# Nanobody variants against a Corynebacterium DUF4913 protein

The target is a DUF4913 domain-containing protein from Corynebacterium, and the sequence used here may be a single domain of it. The binding site comprises the N-terminal tail, the helix that follows it, and a second helical stretch with its adjoining loop residues.

Target sequence: MSEPQFPTVYEFVDRLILPMYGATGSRIRSVNWSARWWAHPEAVARLDSLWRRYEYLRVNEPATFLETFLRVHADYHMRQLMSESSVFADCRREDEPTLPLPSDPIKKKETR

Starting nanobody (VHH): QVQLVESGGGVVQPGRSLRLSCAASGFTDDYDVMGWYRQAPGKQRELVASILNLLGSTNYADSVKGRFTISRDNSKNTMYLQMNSLKPEDTAVYYCARYGPGYYRHGGSYTYWGQGTQVTVSS

Predicted starting complex, target first:
Amino acid sequence: MSEPQFPTVYEFVDRLILPMYGATGSRIRSVNWSARWWAHPEAVARLDSLWRRYEYLRVNEPATFLETFLRVHADYHMRQLMSESSVFADCRREDEPTLPLPSDPIKKKETR
Amino acid sequence: QVQLVESGGGVVQPGRSLRLSCAASGFTDDYDVMGWYRQAPGKQRELVASILNLLGSTNYADSVKGRFTISRDNSKNTMYLQMNSLKPEDTAVYYCARYGPGYYRHGGSYTYWGQGTQVTVSS
């Protein structure tokens, strides 16, 4: 089914995820999160996967979908993203870019 | 000045193919989703296909799965919709849309729409 409640992952995050996993005003500045979450490949991958799972469950398991979505899928990925080990732990005051893990280049054979 | 310009619409017989293009200009980032919507007379606008630029992931309406393919060429900043095995029910105005992340303080993403291009499938 492709008639989504949220047309994109951006709408999904803005209208569902951010309000649902927010904090009170006194605590929101200490949450491990980035206002530029969409610039971080891990966050986009997790949240896009959650969006697709949400839309699938909403249509295919309507009586129970929200409990399954929250318990099985959303809480897992949001805990990963908001953990002290995530890239967002360094983003509380100001966004910091994700840097790729290092990899030495594969040497190419030189032409003879 | 941001702009989305569709092209490639026309009149074709059932079973034929068309390729739509959407050229985007004036956008300064590539953190976006682009998509095709269509609206037939008397019907609500519906999502046809979308592509998330960062991951290349795609989404298709069930009615077009296996027949339509969305793709994007970032070097030309252009999105395409290859429409194969066209049917009369595919007749609609097709709109290009670009959804970008916004600085979300009060809700909403930024969305831009093209002018639309007519696709008519008839014998």
């Amino acid at each position: 089914m492709s008639e989504p409640q949220f047309p994109t992952v951006y709408e999904f995050v803005d209208r569902l995820i951010l309000p649902m996993y927010g904090a009170t005003g006194s605590r929101i500045r200490s949450v491990n999160w980035s206002a530029r979450w969409w610039a971080h490949p891990e966050a986009v991958a997790r949240l896009d996967s959650l969006w697709r799972r949400y839309e699938y469950l909403r249509v295919n398991e309507p009586a129970t979908f929200l409990e399954t979505f929250l318990r099985v899928h959303a809480d897992y990925h949001m805990r990963q993203l908001m953990s002290e080990s995530s890239v967002f732990a360094d983003c509380r005051r100001e966004d910091e870019p994700t840097l790729p893990l290092p990899s030495d280049p594969i040497k190419k054979k030189e032409t003879r | 000045q941001v702009q989305l310009v569709e092209s490639g619409g026309g009149v074709v017989q059932p079973g034929r193919s068309l390729r739509l293009s959407c050229a985007a200009s004036g956008f300064t980032d590539d953190y976006d989703v682009m998509g095709w919507y269509r609206q037939a007379p008397g019907k609500q606008r519906e999502l046809v296909a979308s592509i998330l630029n960062l991951l290349g992931s795609t989404n298709y309406a069930d009615s077009v799965k296996g027949r339509f393919t969305i793709s994007r060429d970032n070097s030309k900043n252009t999105m395409y919709l290859q429409m194969n095995s066209l049917k009369p029910e595919d007749t609609a105005v097709y709109y290009c849309a670009r959804y970008g992340p916004g600085y979300y303080r009060h809700g909403g993403s930024y969305t831009y729409w093209g002018q639309g291009t007519q696709v008519t499938v008839s014998s």

All structures and binding outcomes here are computed, not measured. Residues are numbered sequentially along each chain, not by an antibody scheme. Each variant makes one change to the running best, which at first is the starting nanobody, and is ranked against it.

## CDR1 and CDR3 along the first helix

D32W replaces a CDR1 aspartate whose backbone hydrogen-bonds to target Y10. The variant is predicted to bind far less strongly than the running best. It has no reliable modeled position on the target, so its contacts are unknown. Tryptophan could make the same backbone bond, but its bulk may distort the loop that presents it.

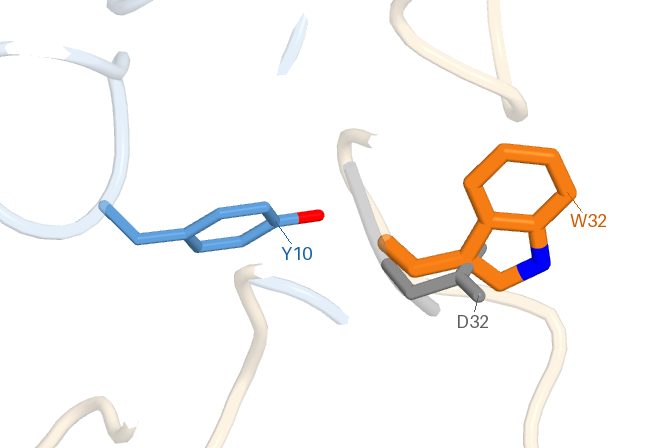
D32W beside target Y10, with the old side chain in gray, the new one in orange and the target in blue. Each close-up shows one of several predicted models, with close polar atoms joined by dashes; the text counts only contacts that most of the models share.

Y104S removes a CDR3 ring that lies against target D14. With Y104S in place, the binder is predicted to roughly match the running best, and the change is not kept. Serine only grazes D14, which suggests that the ring contributes little in this design.

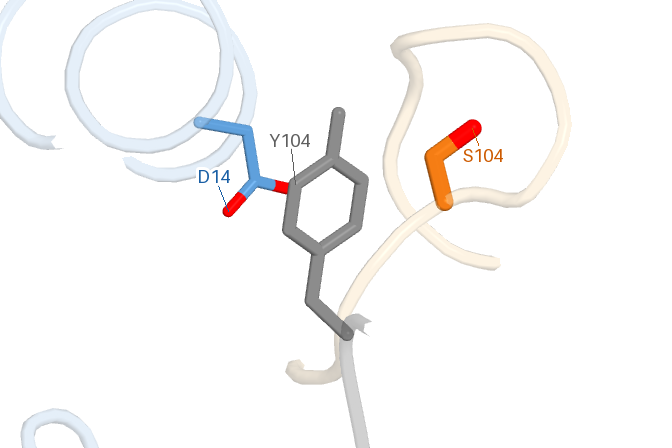
Y104S beside target D14, with the old binder laid onto the new pose.

Y103L changes the neighboring tyrosine, which only brushes target A35. In predicted binding, this variant is about the same as the running best, so tyrosine stays. Leucine makes no lasting contact with the target, and there was probably little to lose.

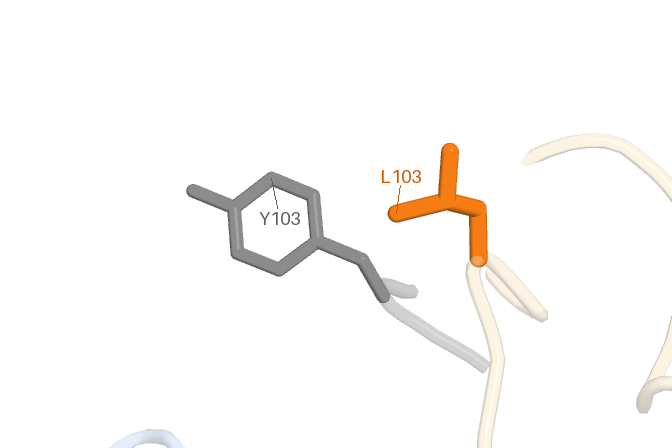
Y103L, with the old binder laid onto the new pose and no target residue close enough to draw.

## CDR1 and CDR2 around target Y10 and the second helical stretch

L54D puts a carboxylate in CDR2, where leucine rests on target V44. Adding it is expected to make binding much weaker. No dependable complex emerges, plausibly because a charged group is costly to strip of water and gains nothing from a nonpolar partner.

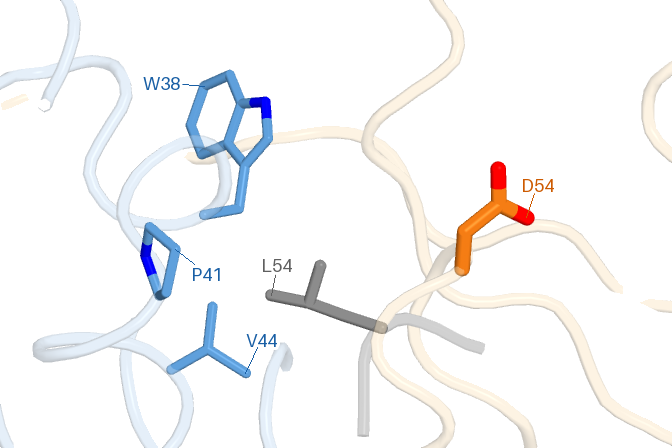
L54D among target W38, P41 and V44.

D32I returns to the aspartate whose backbone bonds to target Y10. Set against the running best, the variant's computed binding is far inferior, and its placement is uncertain. Two differently shaped hydrophobic residues both fare badly here, so the small, polar aspartate may help maintain the conformation of CDR1.

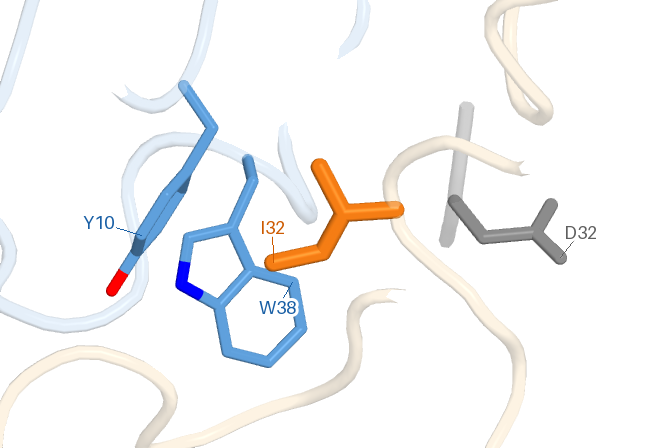
D32I beside target Y10 and W38.

Y31H alters a CDR1 tyrosine that sits against target W38 and A39 and bonds through its backbone to target Y10. As modeled, the change appears to impair binding severely. The binder cannot be placed with confidence. A smaller, more polar ring may cover this hydrophobic patch poorly.

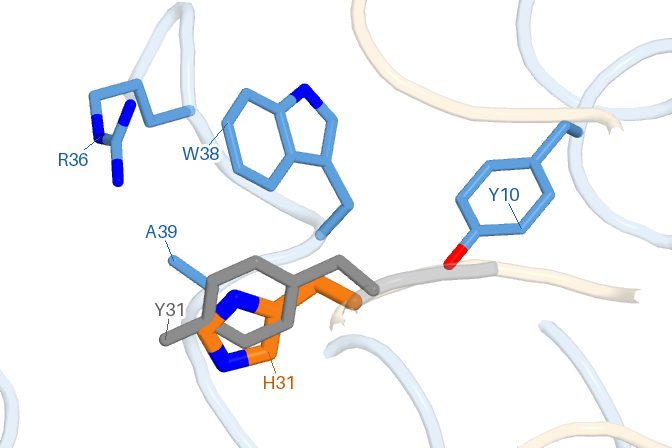
Y31H with target Y10, R36, W38 and A39.

Y31F takes only the hydroxyl from that tyrosine, leaving the ring that meets target W38 and A39. This variant is predicted to bind less strongly, and it too lacks a trustworthy bound structure. The loss is smaller than with histidine, suggesting that both the six-membered ring and its hydroxyl matter, although no contact explains the hydroxyl's role.

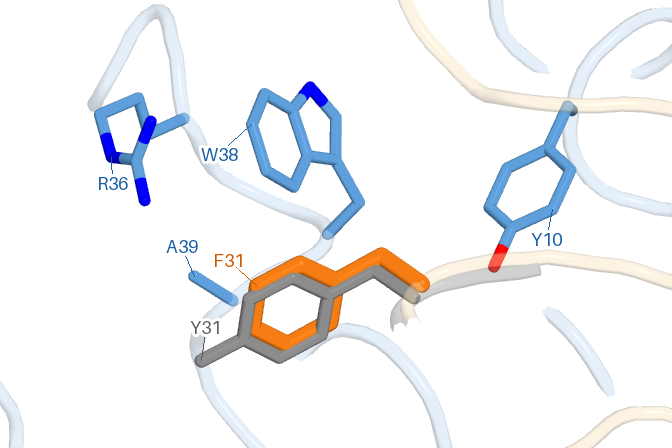
Y31F with target Y10, R36, W38 and A39.

S57D replaces a CDR2 serine that hydrogen-bonds to target D48. With S57D in place, the binder is expected to underperform the running best by a wide margin. Its binding geometry is unresolved, but repulsion between the new carboxylate and D48 is a likely cause.

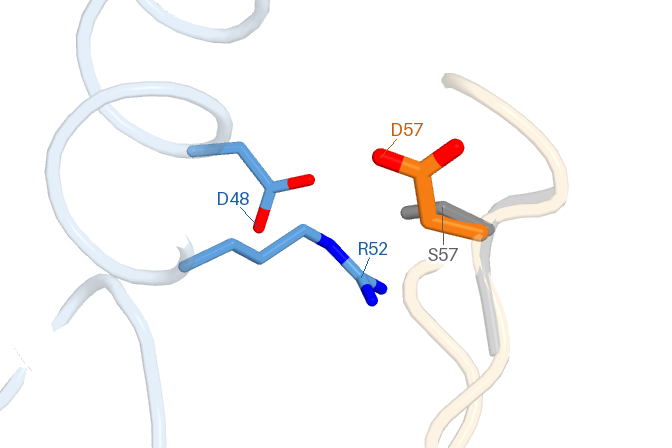
S57D near target D48 and R52, with the variant laid onto the earlier design's pose.

## CDR3 and CDR1 near target T8 to D14

G108E gives a side chain to a CDR3 glycine in marginal contact with target D14. The variant is predicted to be a much stronger binder, and it becomes the running best. E108 has no steady partner on the target, but elsewhere binder Y99 now meets target P7, and binder Y104 settles against target Y10 and E11. The benefit is probably indirect: replacing a flexible glycine may favor a CDR3 shape that presents these rings better.

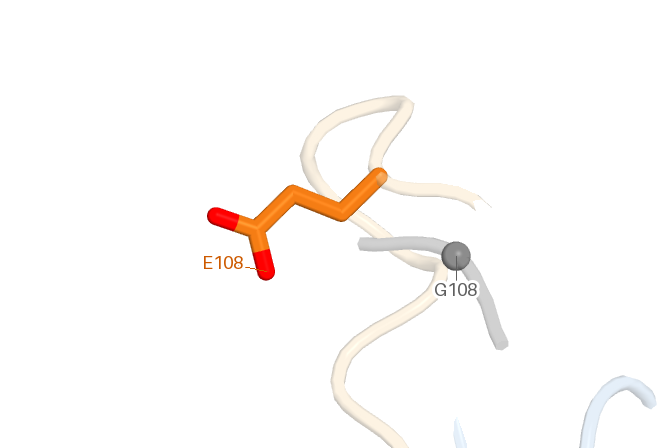
G108E, with the old binder laid onto the new pose and no target residue close enough to draw.

V33L, made with G108E carried forward, lengthens a CDR1 valine nestled against target T8 and Y10. Adding it is expected to weaken binding greatly. No clear bound arrangement is found. Both residues are hydrophobic, so shape is the likely issue, with too little room for leucine.

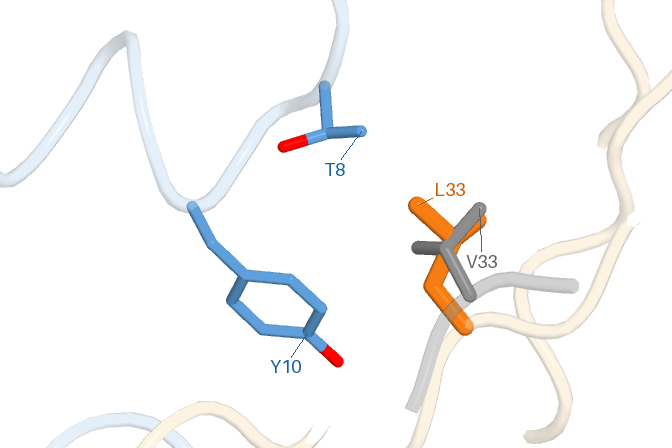
V33L beside target T8 and Y10.

## CDR2 and CDR1 at the tail and the second helical stretch

N59Q extends a CDR2 asparagine that touches target M1 and W51 and hydrogen-bonds to target R52. Compared with the running best, its predicted binding is far inferior. Glutamine still reaches M1 and W51 but loses the bond to R52. In CDR3, Y99 leaves target P7, Y104 loses a backbone bond to target D14, and R105 leaves target R15. The extra methylene may misplace the amide and shift the whole binder.

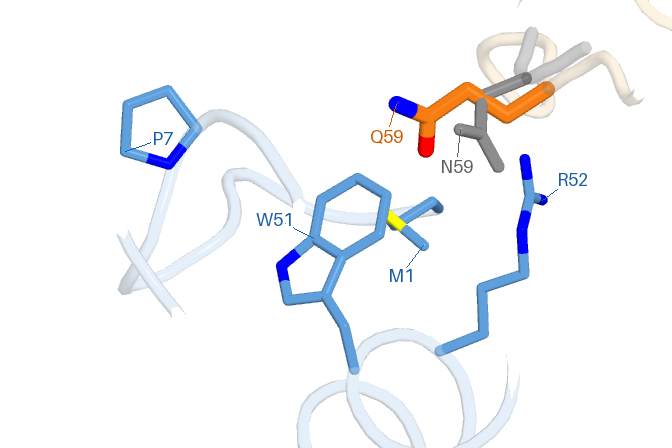
N59Q among target M1, P7, W51 and R52.

L54Y puts an aromatic ring in place of the leucine on target V44. As modeled, it appears to impair binding heavily. The variant has no convincing position on the target, perhaps because a long, rigid ring is hard to fit where leucine sits.

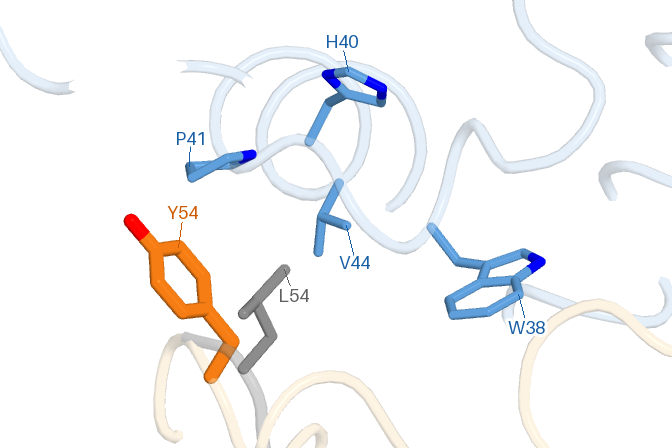
L54Y with target W38, H40, P41 and V44.

Y31P exchanges the tyrosine against target W38 and A39 for proline. The variant is computed to bind far less strongly, and its contacts cannot be assigned. Proline removes the aromatic surface and constrains the backbone, and either effect could unseat CDR1.

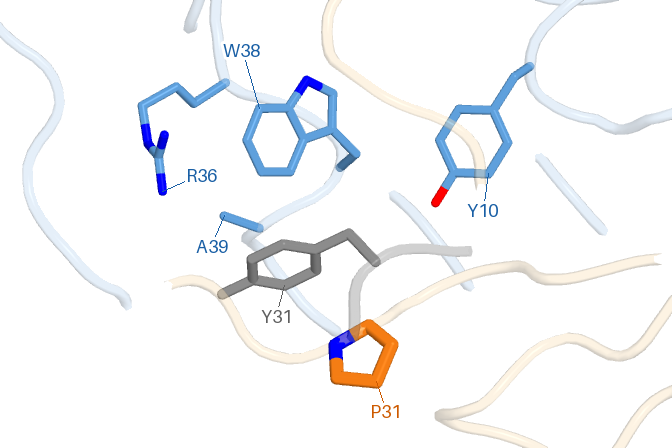
Y31P with target Y10, R36, W38 and A39.

L54V shortens the leucine that contacts target V44. With L54V in place, the binder is predicted to fall well short of the running best. Valine still touches V44, and binder L55 gains contact with target D48. However, binder Y60 loses its backbone pairing with target M1, and binder Y104 loses its contact with target Y10 and its backbone bond to target D14. Leucine's reach may set the angle at which the binder sits, so hydrophobicity alone seems insufficient.

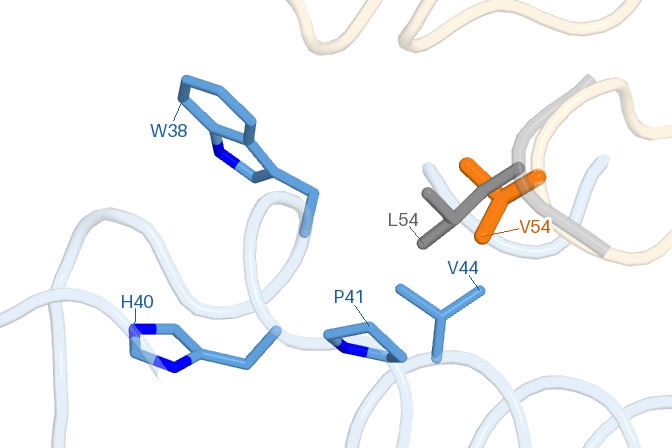
L54V with target W38, H40, P41 and V44.

S57L swaps the serine hydrogen-bonded to target D48 for a nonpolar residue. This variant is computed to be a stronger binder, and S57L/G108E becomes the running best. L57 lies against D48, while binder L52 gives up its own contact with that residue. Leucine may offer enough contact surface to outweigh the lost hydrogen bond, without the repulsion expected from aspartate.

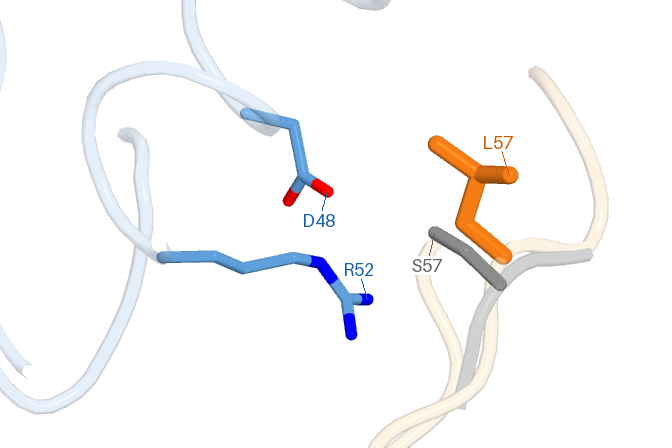
S57L beside target D48 and R52.

## CDR3 at the edge of the first helix

G100E replaces another CDR3 glycine, this one just within reach of target Y10. Adding it is expected to make binding tighter, and S57L/G100E/G108E becomes the running best. Glutamate also only skims Y10, so the contacts do not explain the gain. Reduced loop flexibility is one possibility.

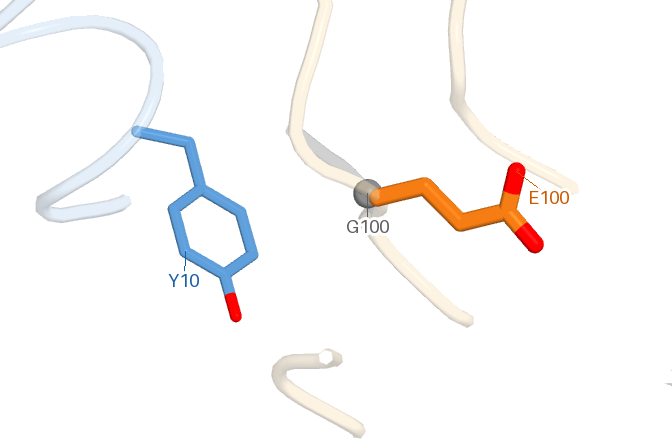
G100E beside target Y10.

Y103R places a positive charge where tyrosine now lightly touches target D14. Set against the running best, its modeled binding is inferior. Arginine stays at the fringe of D14 and forms no salt bridge, and the contacts give no clear reason for the loss. Since leucine is tolerated in the starting design, this position may prefer an uncharged residue.

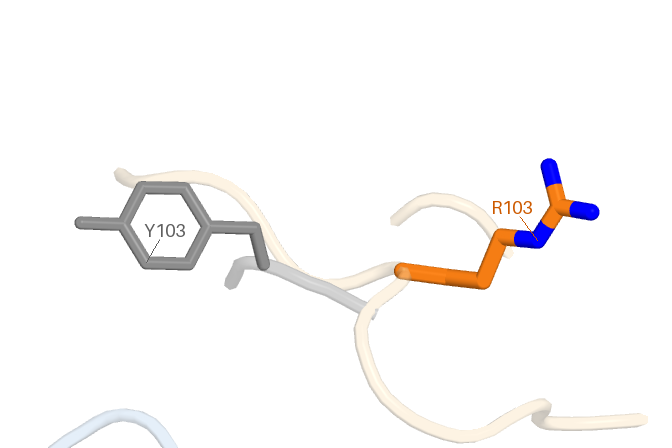
Y103R, with the old binder laid onto the new pose and no target residue close enough to draw.

## CDR2 at target P41 and V44

L54Y is now made in the S57L/G100E/G108E design, where the leucine rests on both P41 and V44 of the target. As modeled, it appears to impair binding. Tyrosine keeps those contacts, reaches target A39 and hydrogen-bonds to its backbone, but binder L55 loses target P41 and binder R105 loses target P19. The penalty is smaller than for the same change in the G108E design, yet the larger ring seems to make its contacts at the expense of others.

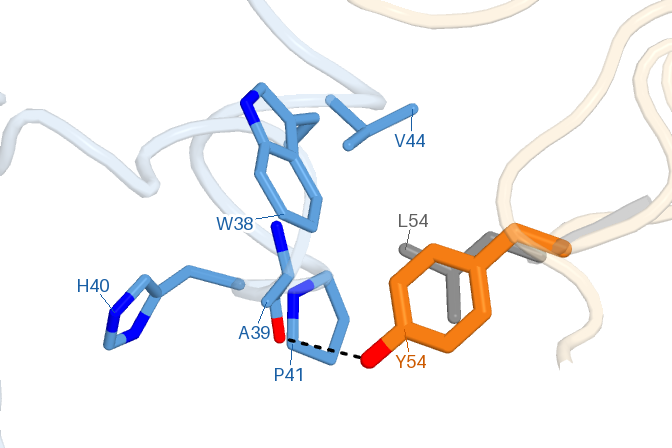
L54Y with target W38, A39, H40, P41 and V44.

## The whole interface

The best design in the series is S57L/G100E/G108E. It is predicted to bind far better than the starting nanobody, and its interface is modeled with confidence.

Final sequence: QVQLVESGGGVVQPGRSLRLSCAASGFTDDYDVMGWYRQAPGKQRELVASILNLLGLTNYADSVKGRFTISRDNSKNTMYLQMNSLKPEDTAVYYCARYEPGYYRHGESYTYWGQGTQVTVSS

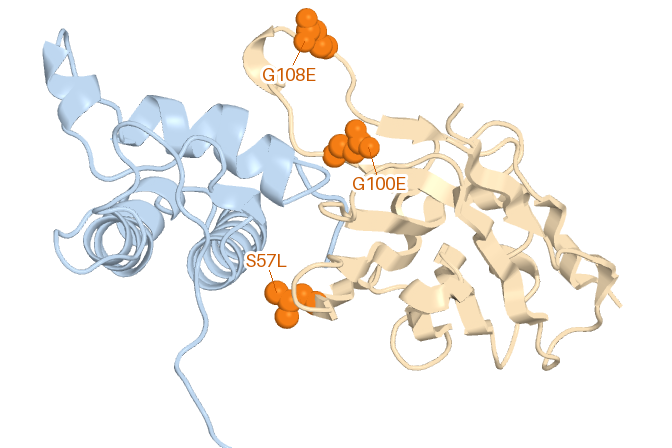
The final complex, with the target in pale blue, the binder in pale orange and the side chains that differ from the start as orange spheres.

In CDR1, the predictions favor tyrosine at position 31 against target W38 and A39, aspartate at 32 with its backbone bonded to target Y10, and a compact valine at 33 against target T8 and Y10. Even the conservative Y31F and V33L lower predicted binding.

In CDR2, they favor leucines along target P41, V44, A45 and D48. Binder L52 and L55 belong to this surface but are not varied. Position 54 does best with leucine rather than a shorter, aromatic or acidic residue, and position 57 prefers leucine to serine. Asparagine is preferred to glutamine at 59, near where framework residues L47, Y60 and D62 hold the target's tail.

In CDR3, the modeled contacts come from Y99, P101, Y104 and R105, the last forming a salt bridge with target D14. The predictions favor glutamate over glycine at 100 and 108, although neither makes much contact itself.

The changes they disfavor are an acid facing target V44 or D48, a large hydrophobic residue at binder position 32, arginine at 103, and altered side-chain length at 33, 54 or 59, where a single carbon makes a large difference to predicted binding.